The target, an ArsR family transcriptional regulator from Betaproteobacteria: MKYVDVTRAILEALAAVHPRGIHAEALAALVSCEEPALRKELWLLKETGAVERSGATEVCITNAAMRTLRRSPPQT

The starting nanobody (VHH): QVQLVESGGGSVQAGGSLRLSCAASGSSQPPILTGWYRQAPGKQRELVAAIGTLGSTNYADFVKGRFTISRDNAKNTVYLQMNSLKPEDTAVYYCKATYASRSRPGAVYDYWGQGTQVTVSS

Folding the sequences together gives this model.
């Protein structure tokens, strides 16, 4: 089972623990995303400066992306 | 420890409505994600809806606008409003909440409620 907007789900999960990160494997399970698909999504988010790696296995949201999320109310 | 208590299940005729509640206790932090899952006899548990810390929602395709997930932060409670219920919605509904580990950086923990039965008659 998969979320409709995996990108937003990733960013919201990381925002919830900011400034800490989440292990990539745990993030994959949390958003119900297969590891190869998650890796591709994280690569895209890294290219845009929305996430960065922390330590060996953690992914963190950047301060820039936090500011963007705060300005973009959720579509619910 | 975190405890989740579901309520609001019951029996209803097709076309009817129910509102499920999931009350959380035992944590000073909000969850990363809270979701409703369901399991019919002989089937695998499946996601119904989830709500994130910033209020974004996600729904399974079969929901098709019939259900709405919401959160009351003051009560630490997540709701599932279920409208236009169908017999195929009959299942045990479970709440799951995922929290960041306080002691293991990068790790998360899932907590599940005990489930609440929803039965929809033709």
């Amino acid at each position: 089972m998969k979320y409709v907007d995996v990108t937003r789900a990733i960013l919201e999960a990381l925002a919830a623990v900011h400034p800490r990160g989440i292990h990539a494997e745990a993030l994959a399970a949390l958003v119900s995303c297969e590891e190869p698909a998650l890796r591709k999504e994280l690569w895209l988010l890294k290219e845009t400066g929305a996430v960065e790696r922390s330590g060996a296995t953690e992914v963190c949201i950047t301060n820039a992306a936090m500011r963007t999320l705060r300005r973009s109310p959720p579509q619910t | 420890q975190v405890q989740l208590v579901e309520s609001g299940g019951g029996s209803v005729q097709a076309g009817g409505s129910l509102r499920l509640s999931c009350a959380a206790s035992g944590s000073s932090q909000p969850p990363i994600l809270t979701g409703w899952y369901r399991q019919a006899p002989g089937k695998q548990r499946e996601l119904v809806a989830a709500i994130g810390t910033l209020g974004s929602t996600n729904y399974a395709d079969f929901v098709k606008g019939r259900f709405t997930i919401s959160r009351d932060n003051a009560k630490n409670t997540v709701y599932l409003q279920m409208n236009s219920l169908k017999p195929e919605d009959t299942a045990v509904y479970y709440c799951k909440a995922t929290y960041a580990s306080r002691s293991r950086p990068g790790a998360v923990y899932d907590y599940w409620g005990q489930g609440t039965q929803v039965t929809v008659s033709s």

The site centred on the target's helical residues E12, A13, A16, V17 and L30. Binder I32 lay against target A13, A16 and V17, while binder L33 and T98 met target L30. CDR2 hydrogen-bonded to target E12, and CDR3 to target loop residues R20 and H23. Numbering ran sequentially along each chain, without an antibody scheme. All structures and binding outcomes here were computed, not measured.

## L33F+G106Q

This mutant's predicted binding was far weaker than the starting design's. Binder L33 had rested on target L30, and binder G106 had shared a backbone hydrogen bond with target H23. Glutamine may have disfavored a backbone shape open to glycine, but the mutant could not be placed reliably.

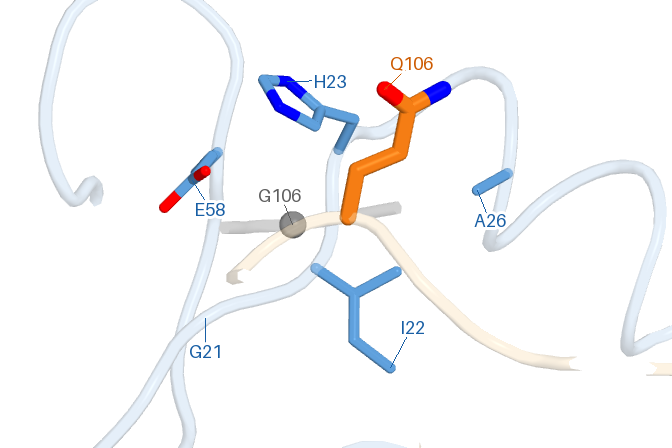
Binder G106Q, old side chain gray and new orange, with target G21, I22, H23, A26 and E58 in blue. Only one of the repeated predictions is pictured each time, with dashes for its possible hydrogen bonds; the discussion ignores those that don't recur across predictions.

## I32Y+A50V+T53H+P105A

Modelled binding fell sharply from the start, leaving no dependable pose. Binder I32 and T53 had both met target A16, where aromatic rings may have been too bulky. Binder P105 had hydrogen-bonded through its backbone to target H23, while binder A50 had no steady contact.

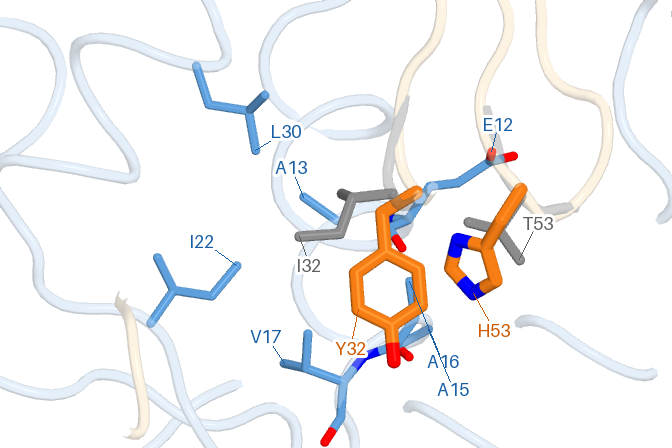
Binder I32Y+T53H, laid onto the earlier pose, near target A13, A16 and V17.

## S101L+G106S

The mutant was expected to fall far short of the starting design in binding. The backbones of binder S101 and G106 had hydrogen-bonded to target R20 and H23, respectively. The new pose was uncertain, but a second setback involving G106 hinted that CDR3 relied on its flexibility.

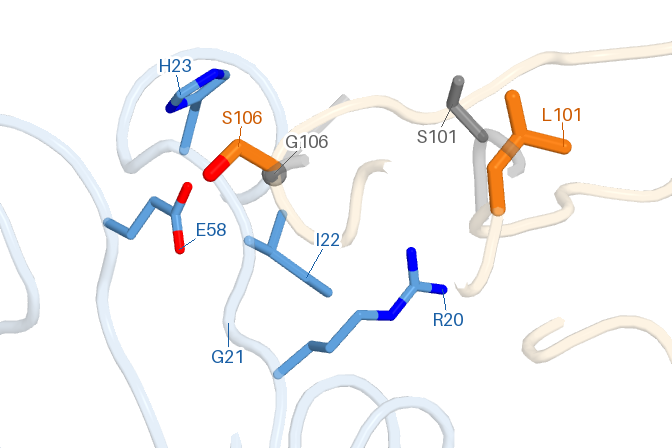
Binder S101L+G106S, overlaid on the earlier pose, near target R20 and H23.

## S56K+T57S

Predicted affinity was far lower than at the start, with no reliable placement. Binder S56 had hydrogen-bonded to target E12, and binder T57 had leaned on target T76. Although lysine can pair with glutamate, it may have been too long to take serine's place.

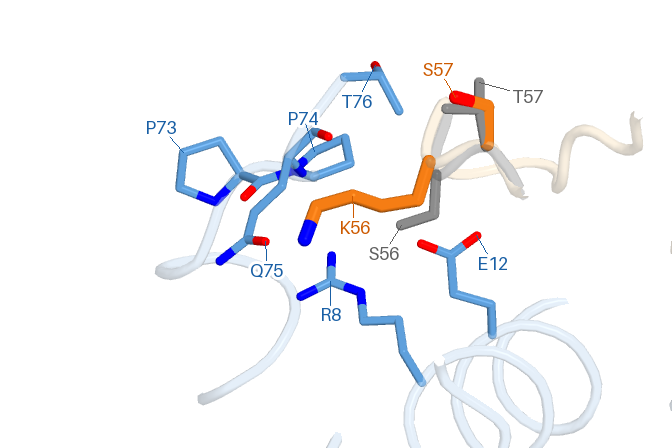
Binder S56K+T57S, laid onto the earlier pose, near target R8, E12 and T76.

## S28T+G52F

Computed binding was far stronger than the starting design's, and both replacements were kept. In CDR2, G52 had only grazed target E12, whereas phenylalanine packed against target Y3, A9 and E12. Binder position 28 had no steady contact before or after, so filling space at 52 seemed the likelier cause, though it was not tested alone. Binder L54 lost its backbone hydrogen bond to target E12.

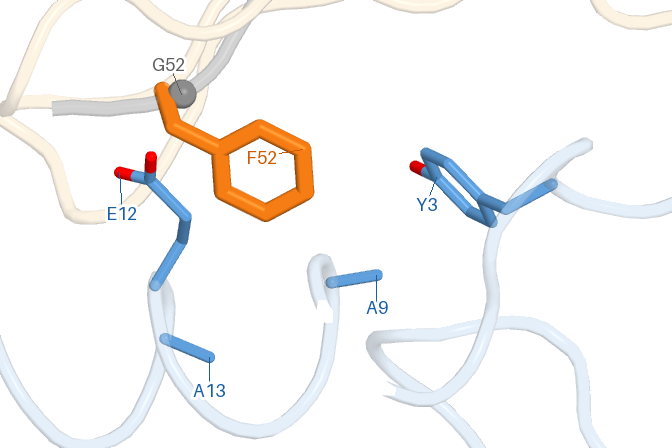
Binder G52F with target Y3, A9, E12 and A13.

## T57A+A107G

Predicted binding rose, making this the best design so far. Binder T57 by then had no steady contact, and alanine merely brushed target Y3. Binder position 107 grazed target H23 either way. The smaller residues may have let their neighbors settle: binder F52 reached target A13, binder V108 met target A26, and binder S56 traded packing on target E12 for a backbone hydrogen bond.

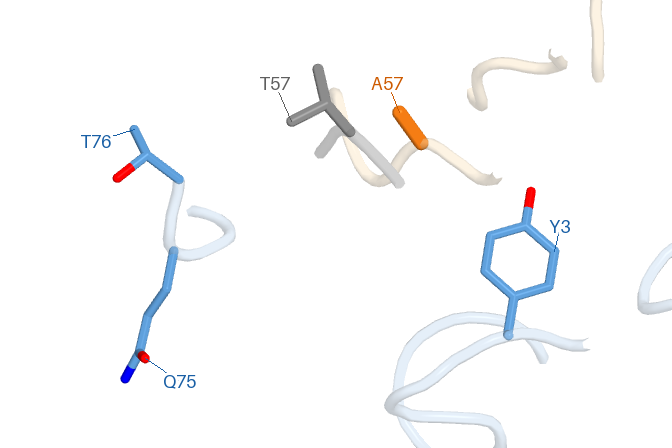
Binder T57A with target Y3, Q75 and T76.

## S56N+N58G+T98I+S101Q

This mutant was expected to bind far less well than the best design so far. Binder S56 had hydrogen-bonded to target E12, and binder N58 had lain against target M1 and Y3. In CDR3, T98 had met target L30 and S101 had grazed target R20. Without a trustworthy pose, the cause remained unclear.

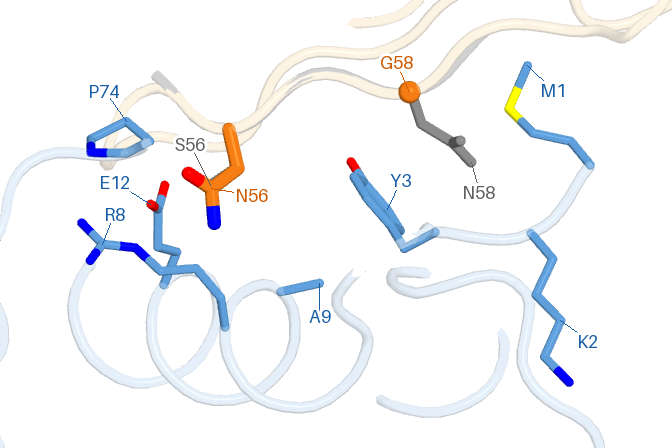
Binder S56N+N58G, overlaid on the earlier pose, near target M1, Y3 and E12.

## I32V+F52L+N58Y+S101L

Against the best design so far, modelled affinity was far lower and the pose unresolved. Binder I32 and F52, both touching target A13, became smaller, while binder N58 and S101, near target Y3 and R20 respectively, grew. Lost packing or new crowding could have been responsible.

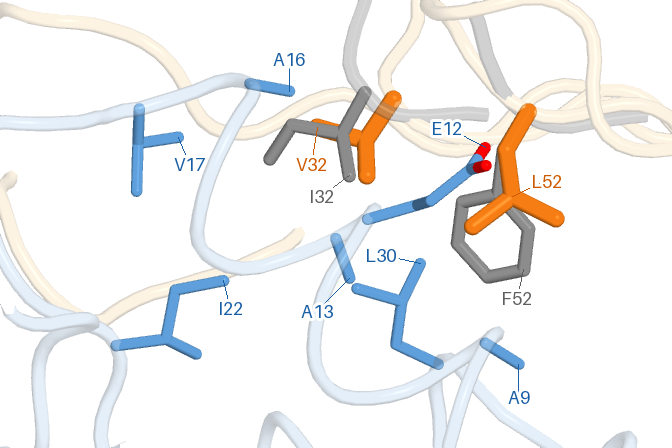
Binder I32V+F52L with target A9, A13, A16, V17 and L30.

## A57T+G107S

Predicted binding was weaker than that of the best design so far. Where binder A57 had brushed target Y3, threonine hydrogen-bonded to target Q75 and packed against T76. Binder position 107 still skimmed target H23. However, binder S56 lost its backbone bond to target E12 and binder V108 left target A26, perhaps outweighing those gains.

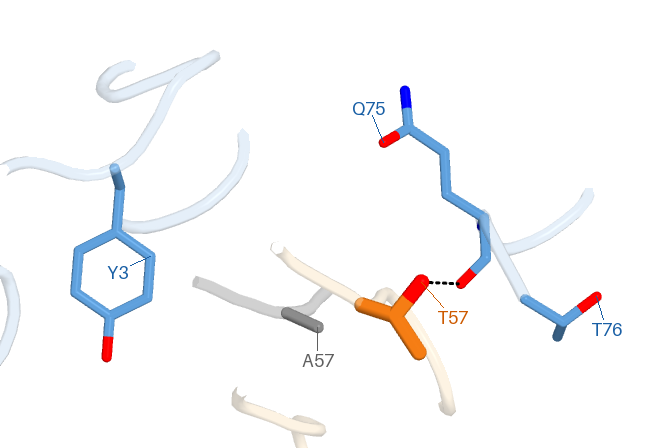
Binder A57T with target Y3, Q75 and T76.

## I32A+F52D+L54M+N58S

Computed binding dropped far below the best design so far, with no credible pose. The replacements stripped nonpolar bulk from binder positions 32 and 52 and put a negative charge near target E12, plausibly repelling it. Packing of binder L54 on target L69, and binder N58 on target Y3, may also have suffered.

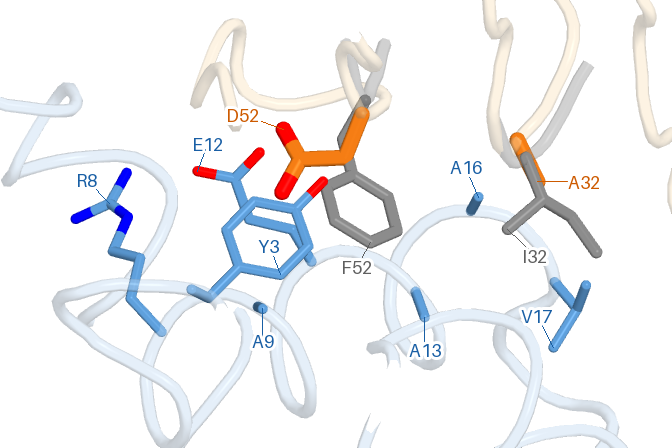
Binder I32A+F52D, laid onto the earlier pose, near target Y3, E12, A13 and V17.

## L33P+L54I+G55V+A100M

The mutant was expected to trail the best design so far by a wide margin, and its placement was uncertain. Binder L54 had packed against target E12 and L69, and binder G55 had made a backbone hydrogen bond to that glutamate. Beta-branched residues may have strained this turn. Proline near target L30 or methionine near target V17 could also have interfered.

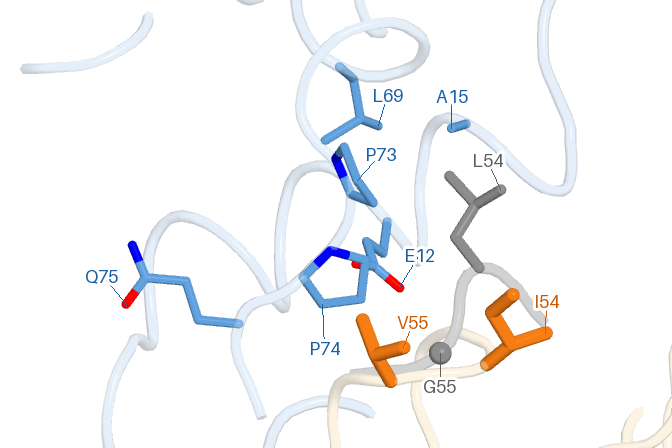
Binder L54I+G55V, overlaid on the earlier pose, near target E12, A15 and L69.

## F52L+S101D+G107S+Y109V

Predicted affinity was similar to that of the best design so far, which was retained. Binder L52 kept phenylalanine's contacts with target Y3, A9, E12 and A13, suggesting that a ring was unnecessary and that F52L alone did not explain the earlier setback. Binder D101 gained a backbone hydrogen bond to target R20, while contacts at binder positions 107 and 109 stayed marginal or absent.

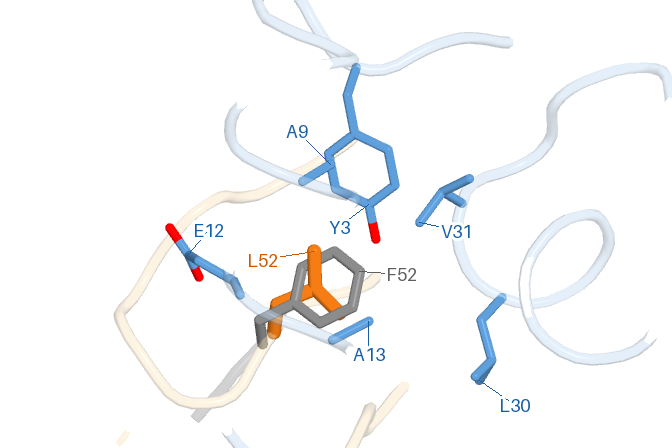
Binder F52L with target Y3, A9, E12 and A13.

## P31K+L33V+T53S+Y109V

Modelled binding was stronger than that of the best design so far, and all four replacements were kept. Binder T53 had no steady contact by then, but serine hydrogen-bonded to the backbone of target E12 and packed against A16. Binder K31 newly grazed target A16, binder V33 eased away from target L30, and binder position 109 remained unengaged.

Elsewhere, binder Q29 and L54 gained hydrogen bonds to target R20 and E12, respectively, and binder F52 exchanged target A13 for V31. The added bonds may have helped, though no replacement could be credited alone.

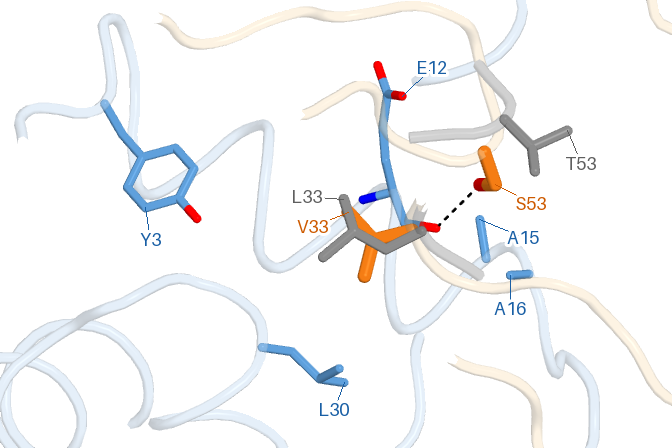
Binder L33V+T53S with target E12, A16 and L30.

## K31S+G107S

Predicted binding went down from the best design so far. Binder positions 31 and 107 still only brushed target A16 and H23, so their own contacts explained little. The cost may have been indirect: binder Q29 lost its bond to target R20, and binder F52 left target Y3 while gaining A13 and L30.

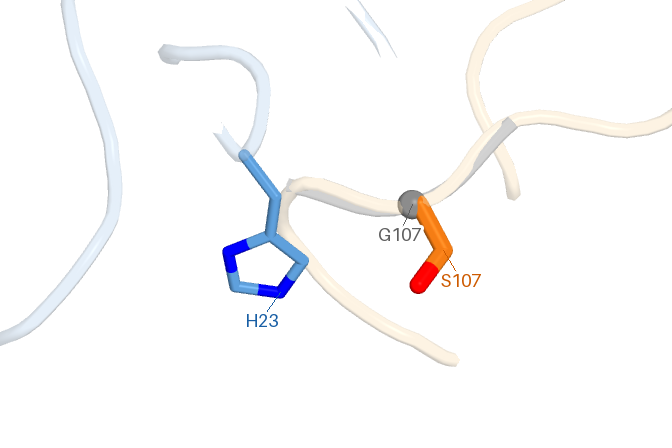
Binder G107S with target H23.

## K31L+S53R+A100D+G107L

This mutant was expected to fall short of the best design so far. Light contacts became a salt bridge from binder D100 to target R20 and packing of binder L107 on target H23, while binder position 31 still grazed target A16. But binder R53 bonded to the backbone of target A16 instead of E12, and binder Q29 and L54 lost their hydrogen bonds, which may have mattered more.

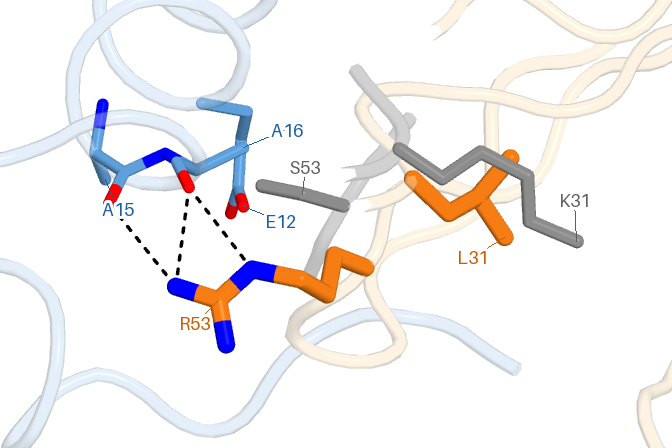
Binder K31L+S53R with target E12, A15 and A16.

## T28S+A100G

Computed affinity was about level with the best design so far, and neither replacement was kept. Binder position 28 still made no steady contact. Binder A100 had skimmed target V17 and R20, and glycine skimmed only V17, so little appeared to be lost.

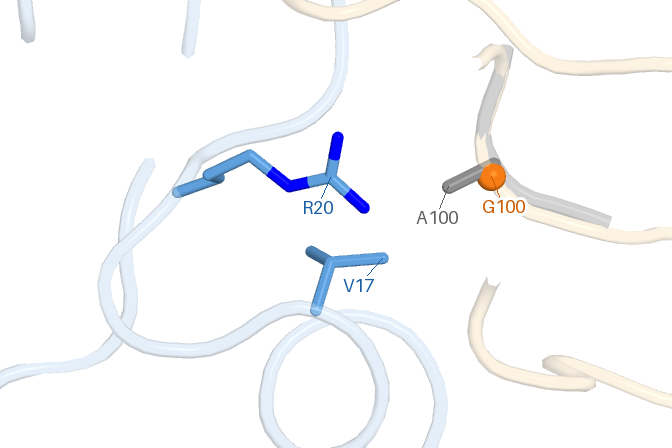
Binder A100G with target V17 and R20.

## What the predictions favored

The best design overall carried S28T+P31K+L33V+G52F+T53S+T57A+A107G+Y109V. It had a confidently modelled interface and was predicted to bind far better than the start.

Its sequence: QVQLVESGGGSVQAGGSLRLSCAASGSTQPKIVTGWYRQAPGKQRELVAAIFSLGSANYADFVKGRFTISRDNAKNTVYLQMNSLKPEDTAVYYCKATYASRSRPGGVVDYWGQGTQVTVSS

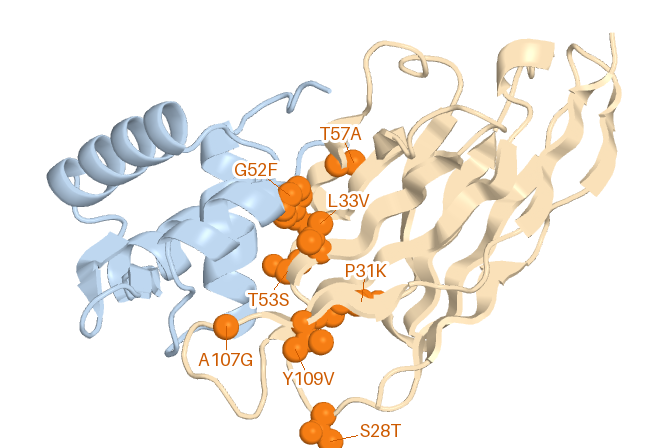
The final complex, target pale blue and binder pale orange, with side chains that differ from the start as orange spheres.

The predictions favored nonpolar packing beside a hydrogen-bond network. Binder I32 covered target A13, A16, V17 and L30, while a large hydrophobe at binder position 52, phenylalanine or apparently leucine, covered target Y3 and A9. Binder S53, L54, G55 and S56 all hydrogen-bonded to target E12, suggesting a preference for small hydroxyl side chains and a flexible turn. At the edges, binder N58 met target Y3 and V4, binder Q29 bonded to target R20, and the backbones of binder P105 and G106 held target H23.

The favored binder also had alanine at 57 and glycine at 107, although serine at 107 was tolerated once. The predictions argued against resizing binder I32, placing an acid at 52, adding bulk at 53 or 56, or replacing G55 or G106. Because every mutant combined replacements, these preferences remained inferences.